# Designing a minibinder against a STAS domain

The target was a STAS domain-containing protein from Streptomycetaceae, possibly a single domain of a longer chain. The binding site lay mainly on its helices, with some neighboring loop residues.

Target sequence: MSMQWDFERHGEAGVLRLSGFLGERSAQRFQGAFDWALARCTGPVVIDMSALAGCSRDGEAAIAHAAGRLPAGRGPLLLCGPTAEVADLLHTCEALHLVRVVPDLATALAAGDGPA

Starting binder, 80 residues: SRAALRREARRLRRFIIFVQATKKLARSYLAGLQAANRAVGGRSPEIRESIAIQKNFLRLLDQAERKLKRQLRAVEAKLN

Structure prediction before any mutation:
Amino acid sequence: MSMQWDFERHGEAGVLRLSGFLGERSAQRFQGAFDWALARCTGPVVIDMSALAGCSRDGEAAIAHAAGRLPAGRGPLLLCGPTAEVADLLHTCEALHLVRVVPDLATALAAGDGPA
Amino acid sequence: SRAALRREARRLRRFIIFVQATKKLARSYLAGLQAANRAVGGRSPEIRESIAIQKNFLRLLDQAERKLKRQLRAVEAKLN
């Protein structure tokens, strides 16, 4: 199963919605999608994982690297809606403060939209 | 307990491996940015900013790796 993505702006935030499987074969497509999203918004970037069926260790590394490409001041990379299995995989990345996992998109937008 | 210490050591080793893998990706990406920067004669502010961000990210990963290795050595000393 390949990975598909789409993108929507929500105010200053950009939401990159993923579906399918994020792993070794789709990591480059994800990086391209992330670069596209980063260029299309000025605020936080949110990765909506609610439709993502799975993520491998290669997928986790791709997410960590994407987090490392965020400019200062755009906050931590926000991830919302992962399954329990994907959230467990992301534990290392979260423990190292590379990403912030939240339960859903509304929570991510509230966290990223900080009132200044 | 010794079992808890062994679990902590395994966790720290996994974190170190993850940081090292992430550093490898970041170094490869940085090399590509540096090549692109040379191709445009250093004239892209966007490429220069991306290079700076990656260098800072690698520095932070180095710091994390050193901290994790210190923690692992401390746990291993308690097991001996």

None of these binders was made or assayed, so every structure and outcome is a prediction.

At the start, the binder's first helix laid F15, F18, L25 and Y29 against the target, and its second helix added I53, Q54 and F57. Every replacement was made in the binder, and each step was compared with the parent sequence, the best design up to that point. Replacements were carried forward only where stated.

## Step 1: A26I

Binder A26, in the first helix, grazed target H65. With isoleucine there, the design was predicted to bind much more weakly. No reliable complex emerged, perhaps because a branched side chain had too little room beside the histidine.

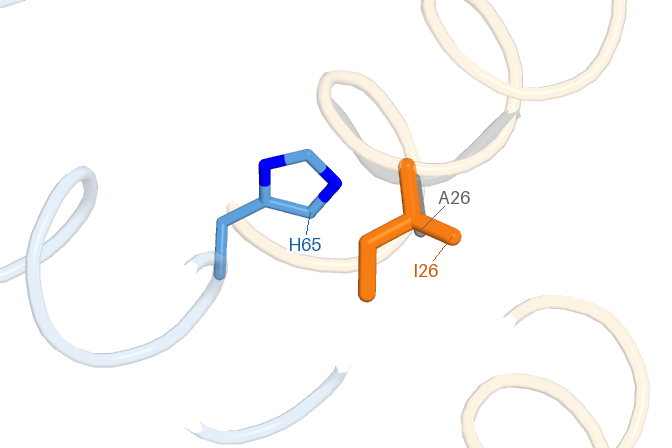
A26I overlaid on the parent's pose near target H65, with the old side chain gray, the new one orange and target residues blue. These views use one predicted model apiece and draw its polar contacts as dashes; only those that persist from model to model count as bonds in the text.

## Step 2: Y29A and L68M

Binder Y29 rested against target H65 and R69, while binder L68, in the second helix, brushed target L96. Together the replacements were expected to reduce affinity. The binder's placement became uncertain, and this variant alone could not separate their effects.

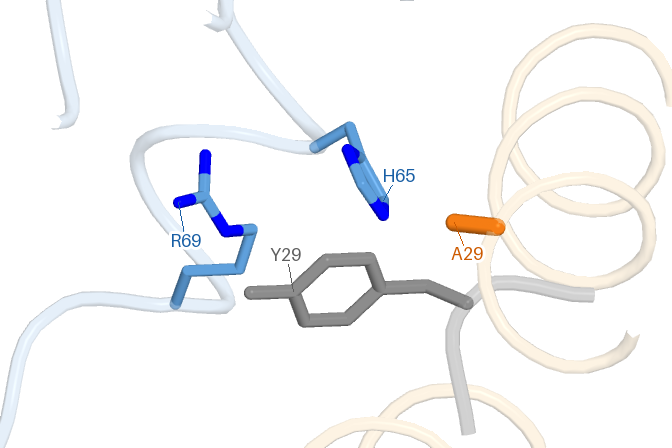
Y29A beside target H65 and R69.

## Step 3: Y29A

Here only the tyrosine lying against target H65 and R69 was replaced. This too was computed to be unfavorable, again without a dependable pose. The loss therefore did not require L68M; a methyl group probably could not cover the surface that the ring had.

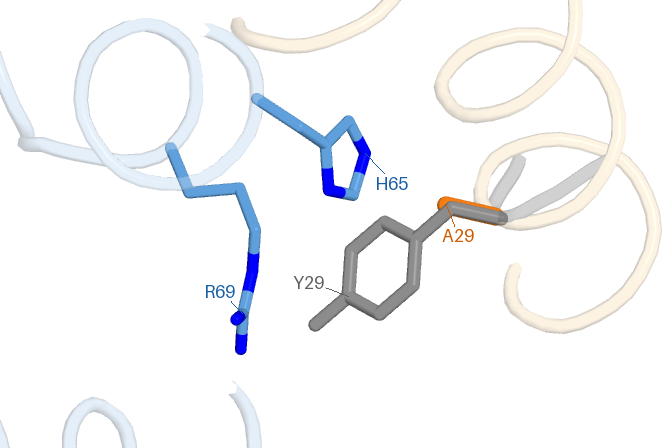
The single replacement Y29A, with target H65 and R69.

## Step 4: F18E

Binder F18, in the first helix, sat among target E60, A64, T92, C93, L96 and L98. Glutamate was expected to reduce affinity sharply. No trustworthy pose remained. The likely cost was burying a charge in a largely nonpolar pocket, near the like charge of E60.

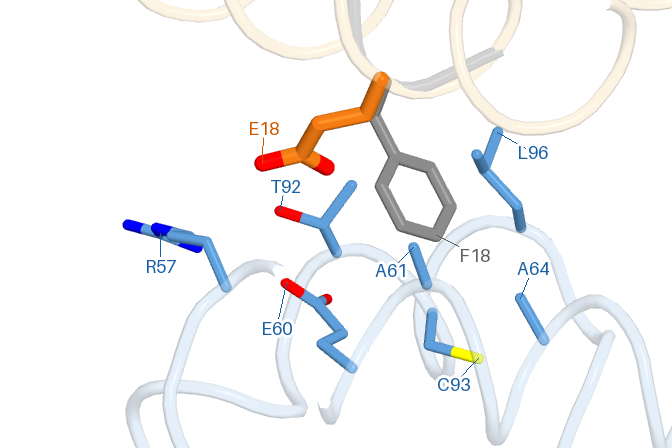
F18E overlaid on the parent's pose, among target E60, A64, T92, C93 and L96.

## Step 5: L25M

Binder L25 leaned on target A61 and H65. Methionine left predicted affinity about the same, and the parent sequence stayed. The new side chain kept those contacts and reached target A62, suggesting that either long nonpolar residue suited this surface.

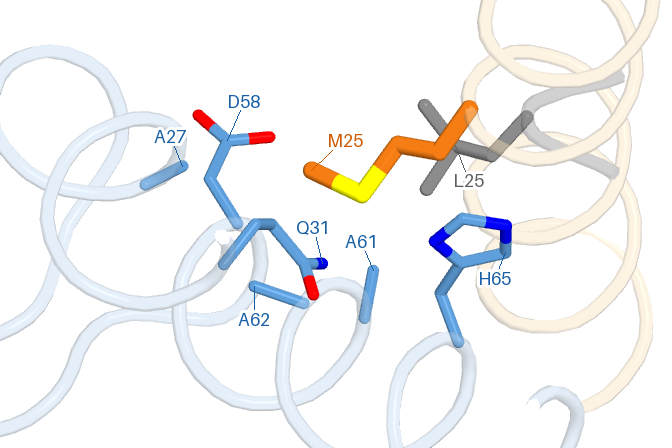
L25M near target A61, A62 and H65.

## Step 6: F15Y and Y29R

Binder F15 lay against target T92 and A95, and Y29 against target H65 and R69. The variant was predicted to bind more weakly. Its pose was unresolved. Arginine may have been repelled by R69, although the added hydroxyl at position 15 could also have mattered.

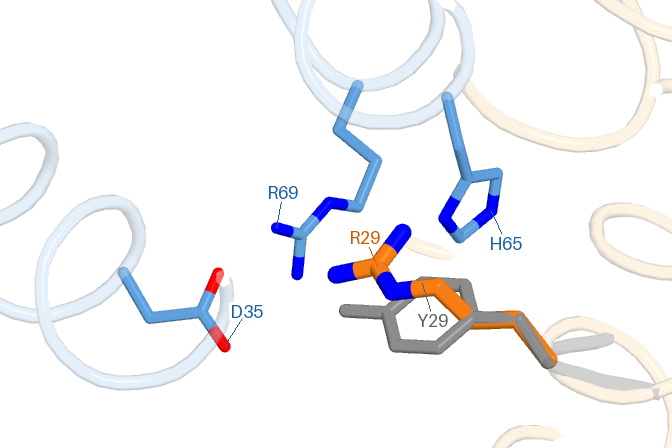
Y29R overlaid on the parent's pose, near target D35, H65 and R69.

## Step 7: F15L and Q54H

Binder F15 contacted target T92 and A95, while Q54 hydrogen-bonded to target H65 and the backbone of G68. The pair was computed to be strongly unfavorable. The binder found no convincing placement. Histidine may have lacked the geometry for glutamine's hydrogen bonds, but neither replacement was tested alone.

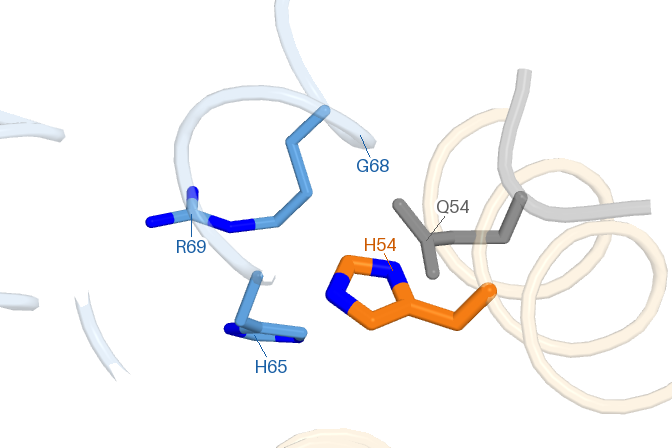
Q54H beside target H65, G68 and R69.

## Step 8: A26M and F57I

Binder A26 lightly touched target H65, and binder F57 covered target H65, G68 and L98. A large drop in affinity was predicted. With no reliable pose, crowding at position 26 and loss of a flat ring against the glycine both remained plausible causes.

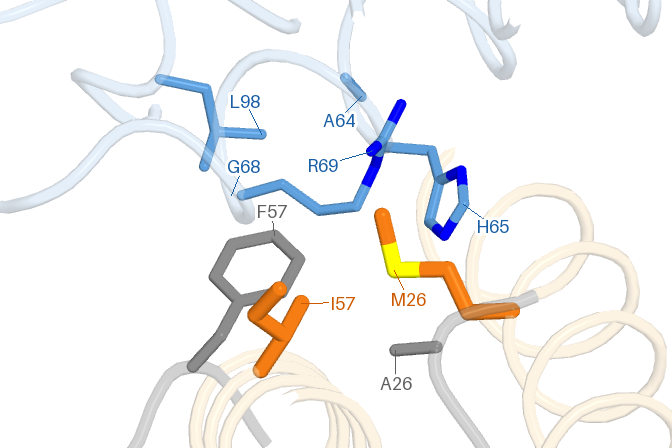
F57I and A26M, with target H65, G68 and L98.

## Step 9: A26T and R38K

Binder A26 just reached target H65, whereas binder R38 had no persistent target contact. This design was predicted to bind more weakly. Its placement was uncertain. Threonine, branched like isoleucine, may have crowded H65, though a contribution from R38K could not be excluded.

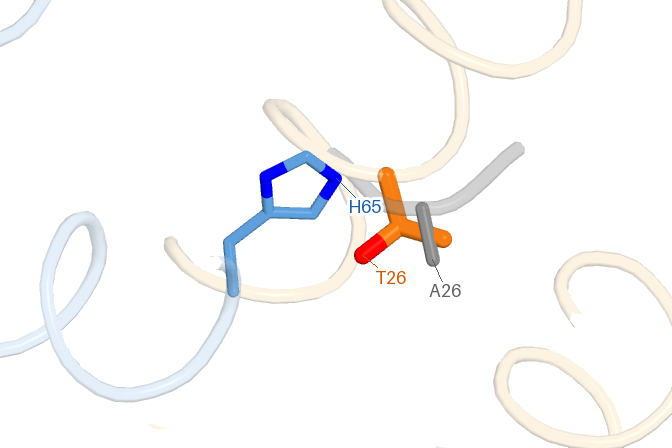
A26T next to target H65.

## Step 10: T22I

Binder T22, in the first helix, made only glancing contact with target A64 and H65. Isoleucine was expected to enhance affinity, and the variant became the parent sequence.

I22 settled against target A61, A64 and H65, and binder Y29 gained a hydrogen bond to target R69. Binder F18 traded target A64 and T92 for A61, while F15 lost target A95. Added nonpolar contact may have helped in this setting, but the neighbors' rearrangement complicated that reading.

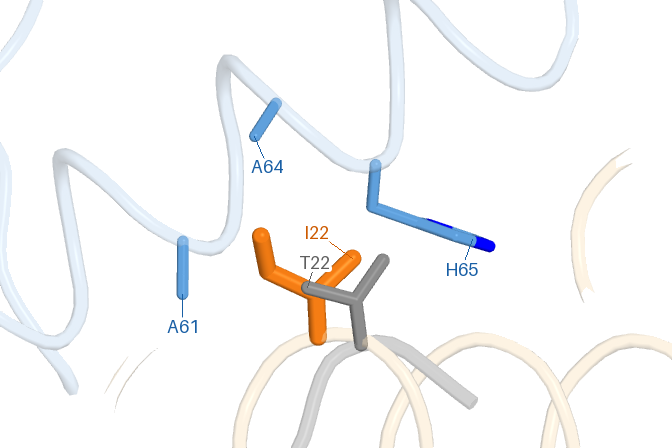
T22I against target A61, A64 and H65.

## Step 11: F18K and L25V

In this parent sequence, binder F18 touched target E60 and A61, and L25 touched target A61, A62 and H65. The replacements were computed to be unfavorable.

The pose shifted. K18 formed a salt bridge with E60 and met target T92, but V25 retained only H65. Binder I22 lost A61 and H65, and Y29 lost its hydrogen bond. The salt bridge, along with new contacts from binder F15 and V19, apparently did not repay these losses.

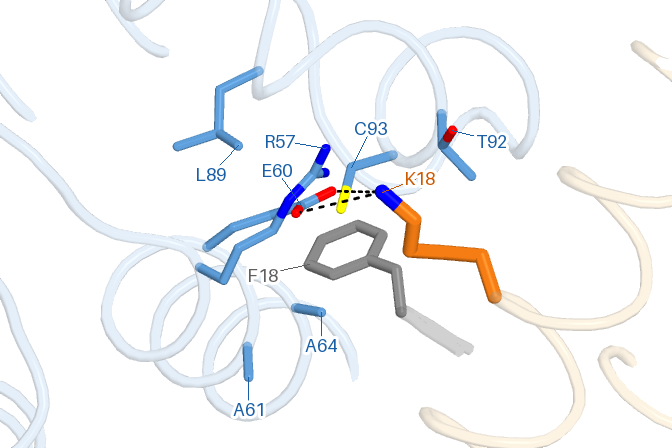
F18K with target E60, A61 and T92.

## Step 12: F15K and A21D

Binder F15 rested on target T92, and A21 skimmed target A61. The variant was predicted to bind more tightly, and both replacements were carried forward.

K15 lay against target D88. D21 formed a salt bridge with target R57, despite the nearby like charge of target D58. Each new residue thus faced an opposite charge, a plausible source of the gain, although their shares were unknown.

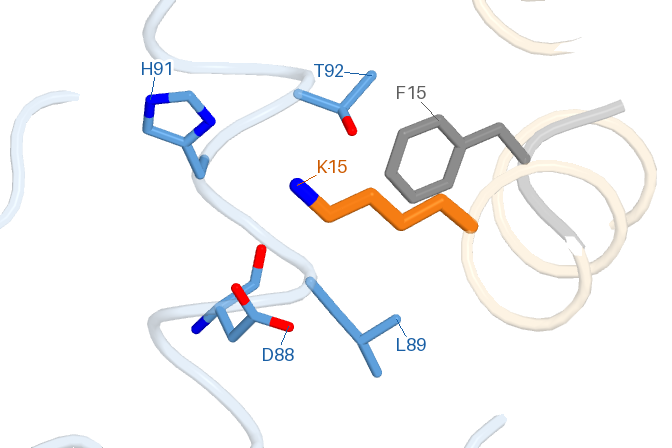
F15K near target D88, L89 and T92.

## Step 13: Y29F

Binder Y29 lay against target H65 and R69 and hydrogen-bonded to the latter. Removing its hydroxyl was computed to be roughly neutral, so the parent sequence stayed. F29 kept contact with both residues, suggesting that the ring mattered more than the hydrogen bond.

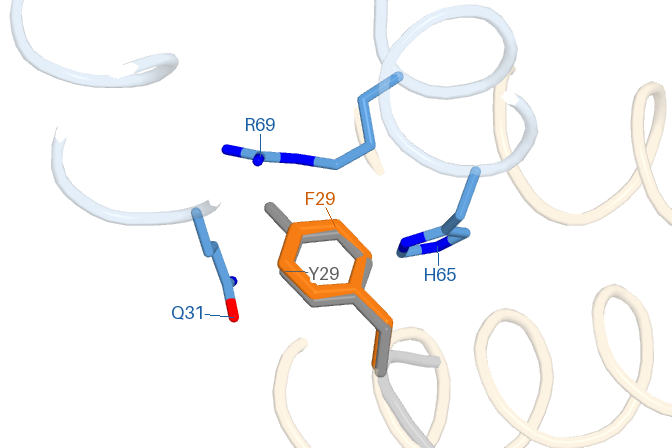
Y29F against target H65 and R69.

## Step 14: R11E and F18I

Binder R11 formed a salt bridge with target D88, while F18 now contacted target E60, L89 and L90. The pair was expected to reduce affinity greatly.

E11 made no lasting target contact, and I18 kept only E60. Binder K15 moved from D88 to T92, and Y29 lost its hydrogen bond. Charge reversal near D88 and poorer filling of the pocket could each have contributed.

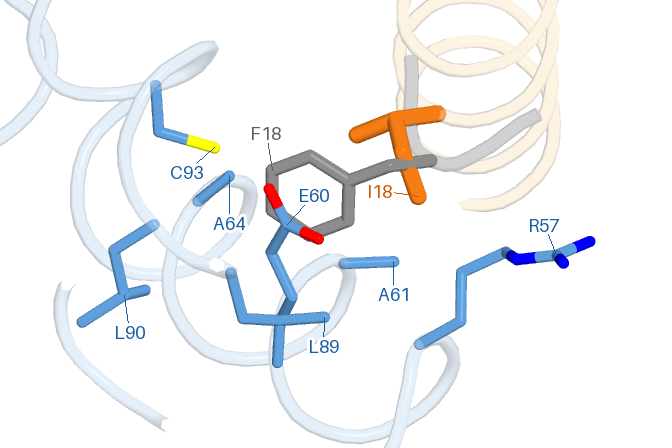
F18I with target E60, L89 and L90.

## Step 15: K15T and F57Y

Binder K15 touched target D88, and F57 lay over target H65, G68 and L98. Weaker binding was predicted for this combination.

The pose moved, leaving T15 in faint contact with target T92. Y57 hydrogen-bonded to the backbone of target A64 but lost H65. Binder R11 lost its salt bridge, and F18 exchanged target L89 and L90 for T92 and L96. Release of D88 may have been costly, but the replacements were not separated.

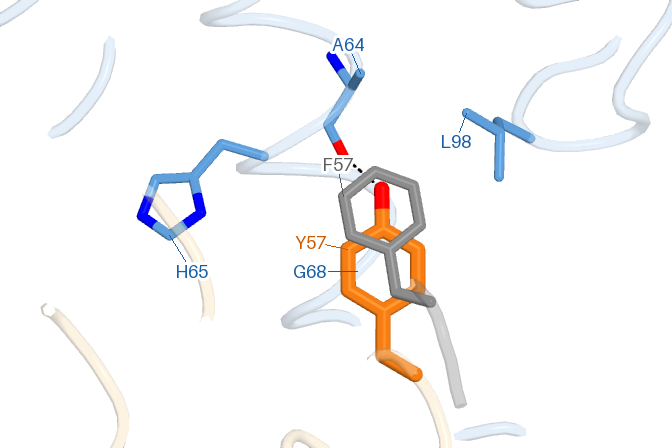
F57Y among target A64, H65, G68 and L98.

## Step 16: I22T and Y29F

Binder I22 contacted target A61, A64 and H65, while Y29 lay against target H65 and R69, hydrogen-bonding to the arginine. The variant was predicted to bind far more tightly and became the parent sequence.

T22 touched only A64, and F29 kept both neighbors without the hydrogen bond. Binder F18 regained A64 and lost target L90, while R11 nestled against target D88. Since Y29F alone had been neutral, the gain pointed to the restored threonine, at least alongside F29. The contacts did not clearly explain this reversal of step 10; the preference at position 22 apparently depended on the surrounding sequence.

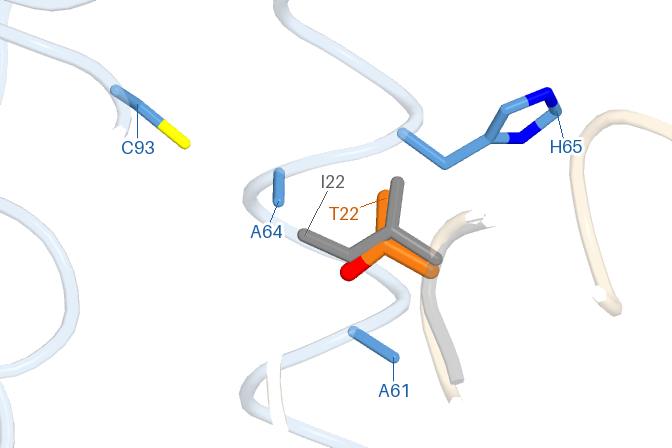
I22T near target A61, A64 and H65.

## Step 17: F18Y and A26Q

Binder F18 sat among target E60, A64, L89 and C93, and A26 remained at the edge of target H65. These replacements were computed to be highly unfavorable. No credible pose was found. A buried hydroxyl, extra bulk at position 26, or both may have been responsible.

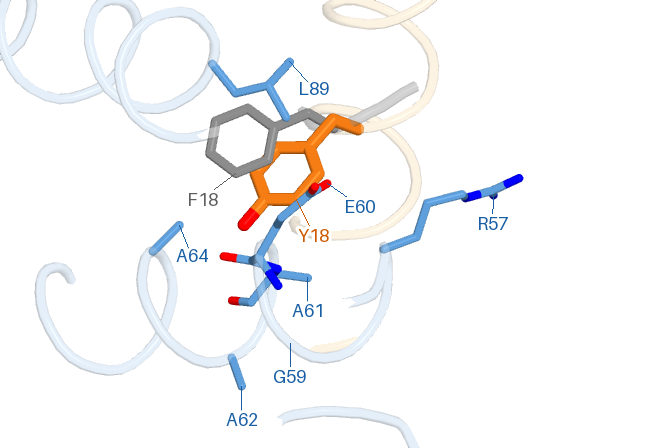
F18Y overlaid on the parent's pose, near target E60, A64 and L89.

## Step 18: I53F

Binder I53, in the second helix, fitted against target R69 and the loop residue P71. Phenylalanine was expected to reduce affinity. The ring contacted target G68 instead, probably because it could not occupy the niche that held the more compact isoleucine.

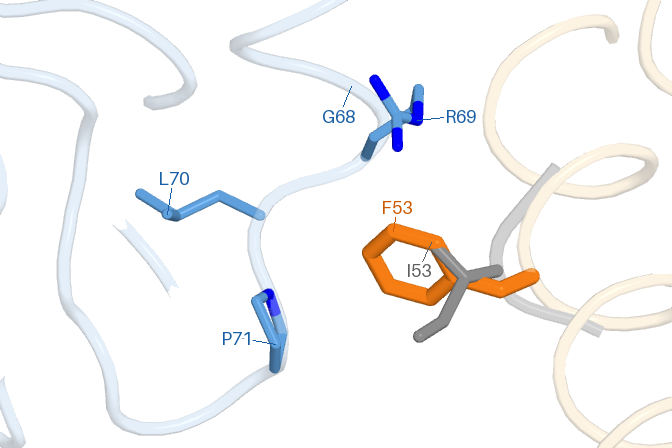
I53F beside target G68, R69 and P71.

## Step 19: K15P

Binder K15 now lay along target D88, forming a salt bridge and a hydrogen bond to its backbone. With proline, the design was predicted to bind more weakly. P15 touched target L89 and T92, but both it and binder R11 were disengaged from D88. Lost charge pairing likely mattered, and proline may also have strained the helix.

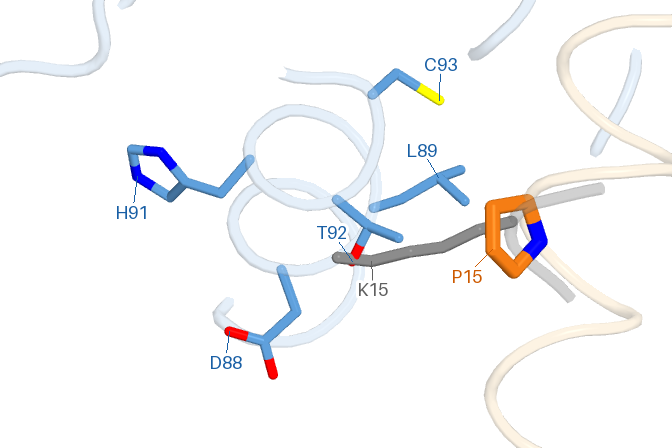
K15P near target D88, L89 and T92.

## The final design

The best design came from step 16 and differed from the start by F15K, A21D and Y29F. It was predicted to bind far more tightly than the starting binder, with a confidently modelled interface.

Final sequence: SRAALRREARRLRRKIIFVQDTKKLARSFLAGLQAANRAVGGRSPEIRESIAIQKNFLRLLDQAERKLKRQLRAVEAKLN

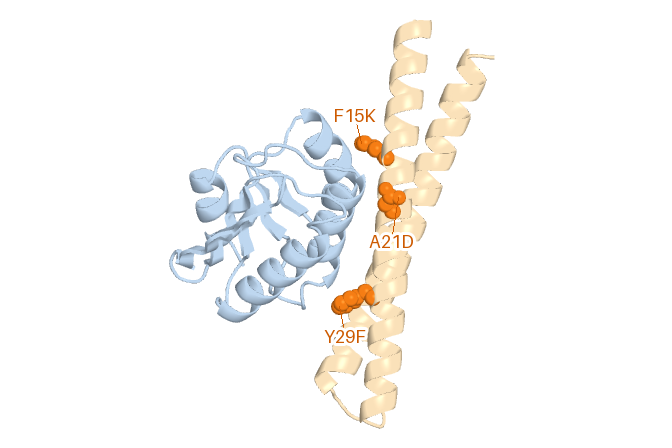
The final complex, with the target pale blue, the binder pale orange and side chains differing from the start as orange spheres.

## What this target wanted from a binder

The predictions favored phenylalanine at binder position 18, among target E60, A64, L89 and C93. Every variant that replaced it fared worse, although only glutamate was tested alone. Around target H65, they favored leucine or methionine at binder position 25 and an aromatic ring at 29. On the second helix, the favored designs kept compact I53 against target R69 and P71, Q54 for its hydrogen bonds, and F57 over target G68. The last two were only ever replaced in pairs with other positions.

Complementary charges flanked this core in the final model: binder R11 and K15 paired with target D88, binder R14 with target E85, and binder D21 with target R57. Threonine was favored at binder position 22 in the final context, though isoleucine had been preferred earlier.

The predictions argued against enlarging binder A26, putting a charge in place of F18, stripping the ring from position 29, adding a ring at 53, or giving up the positive side chains that faced target D88.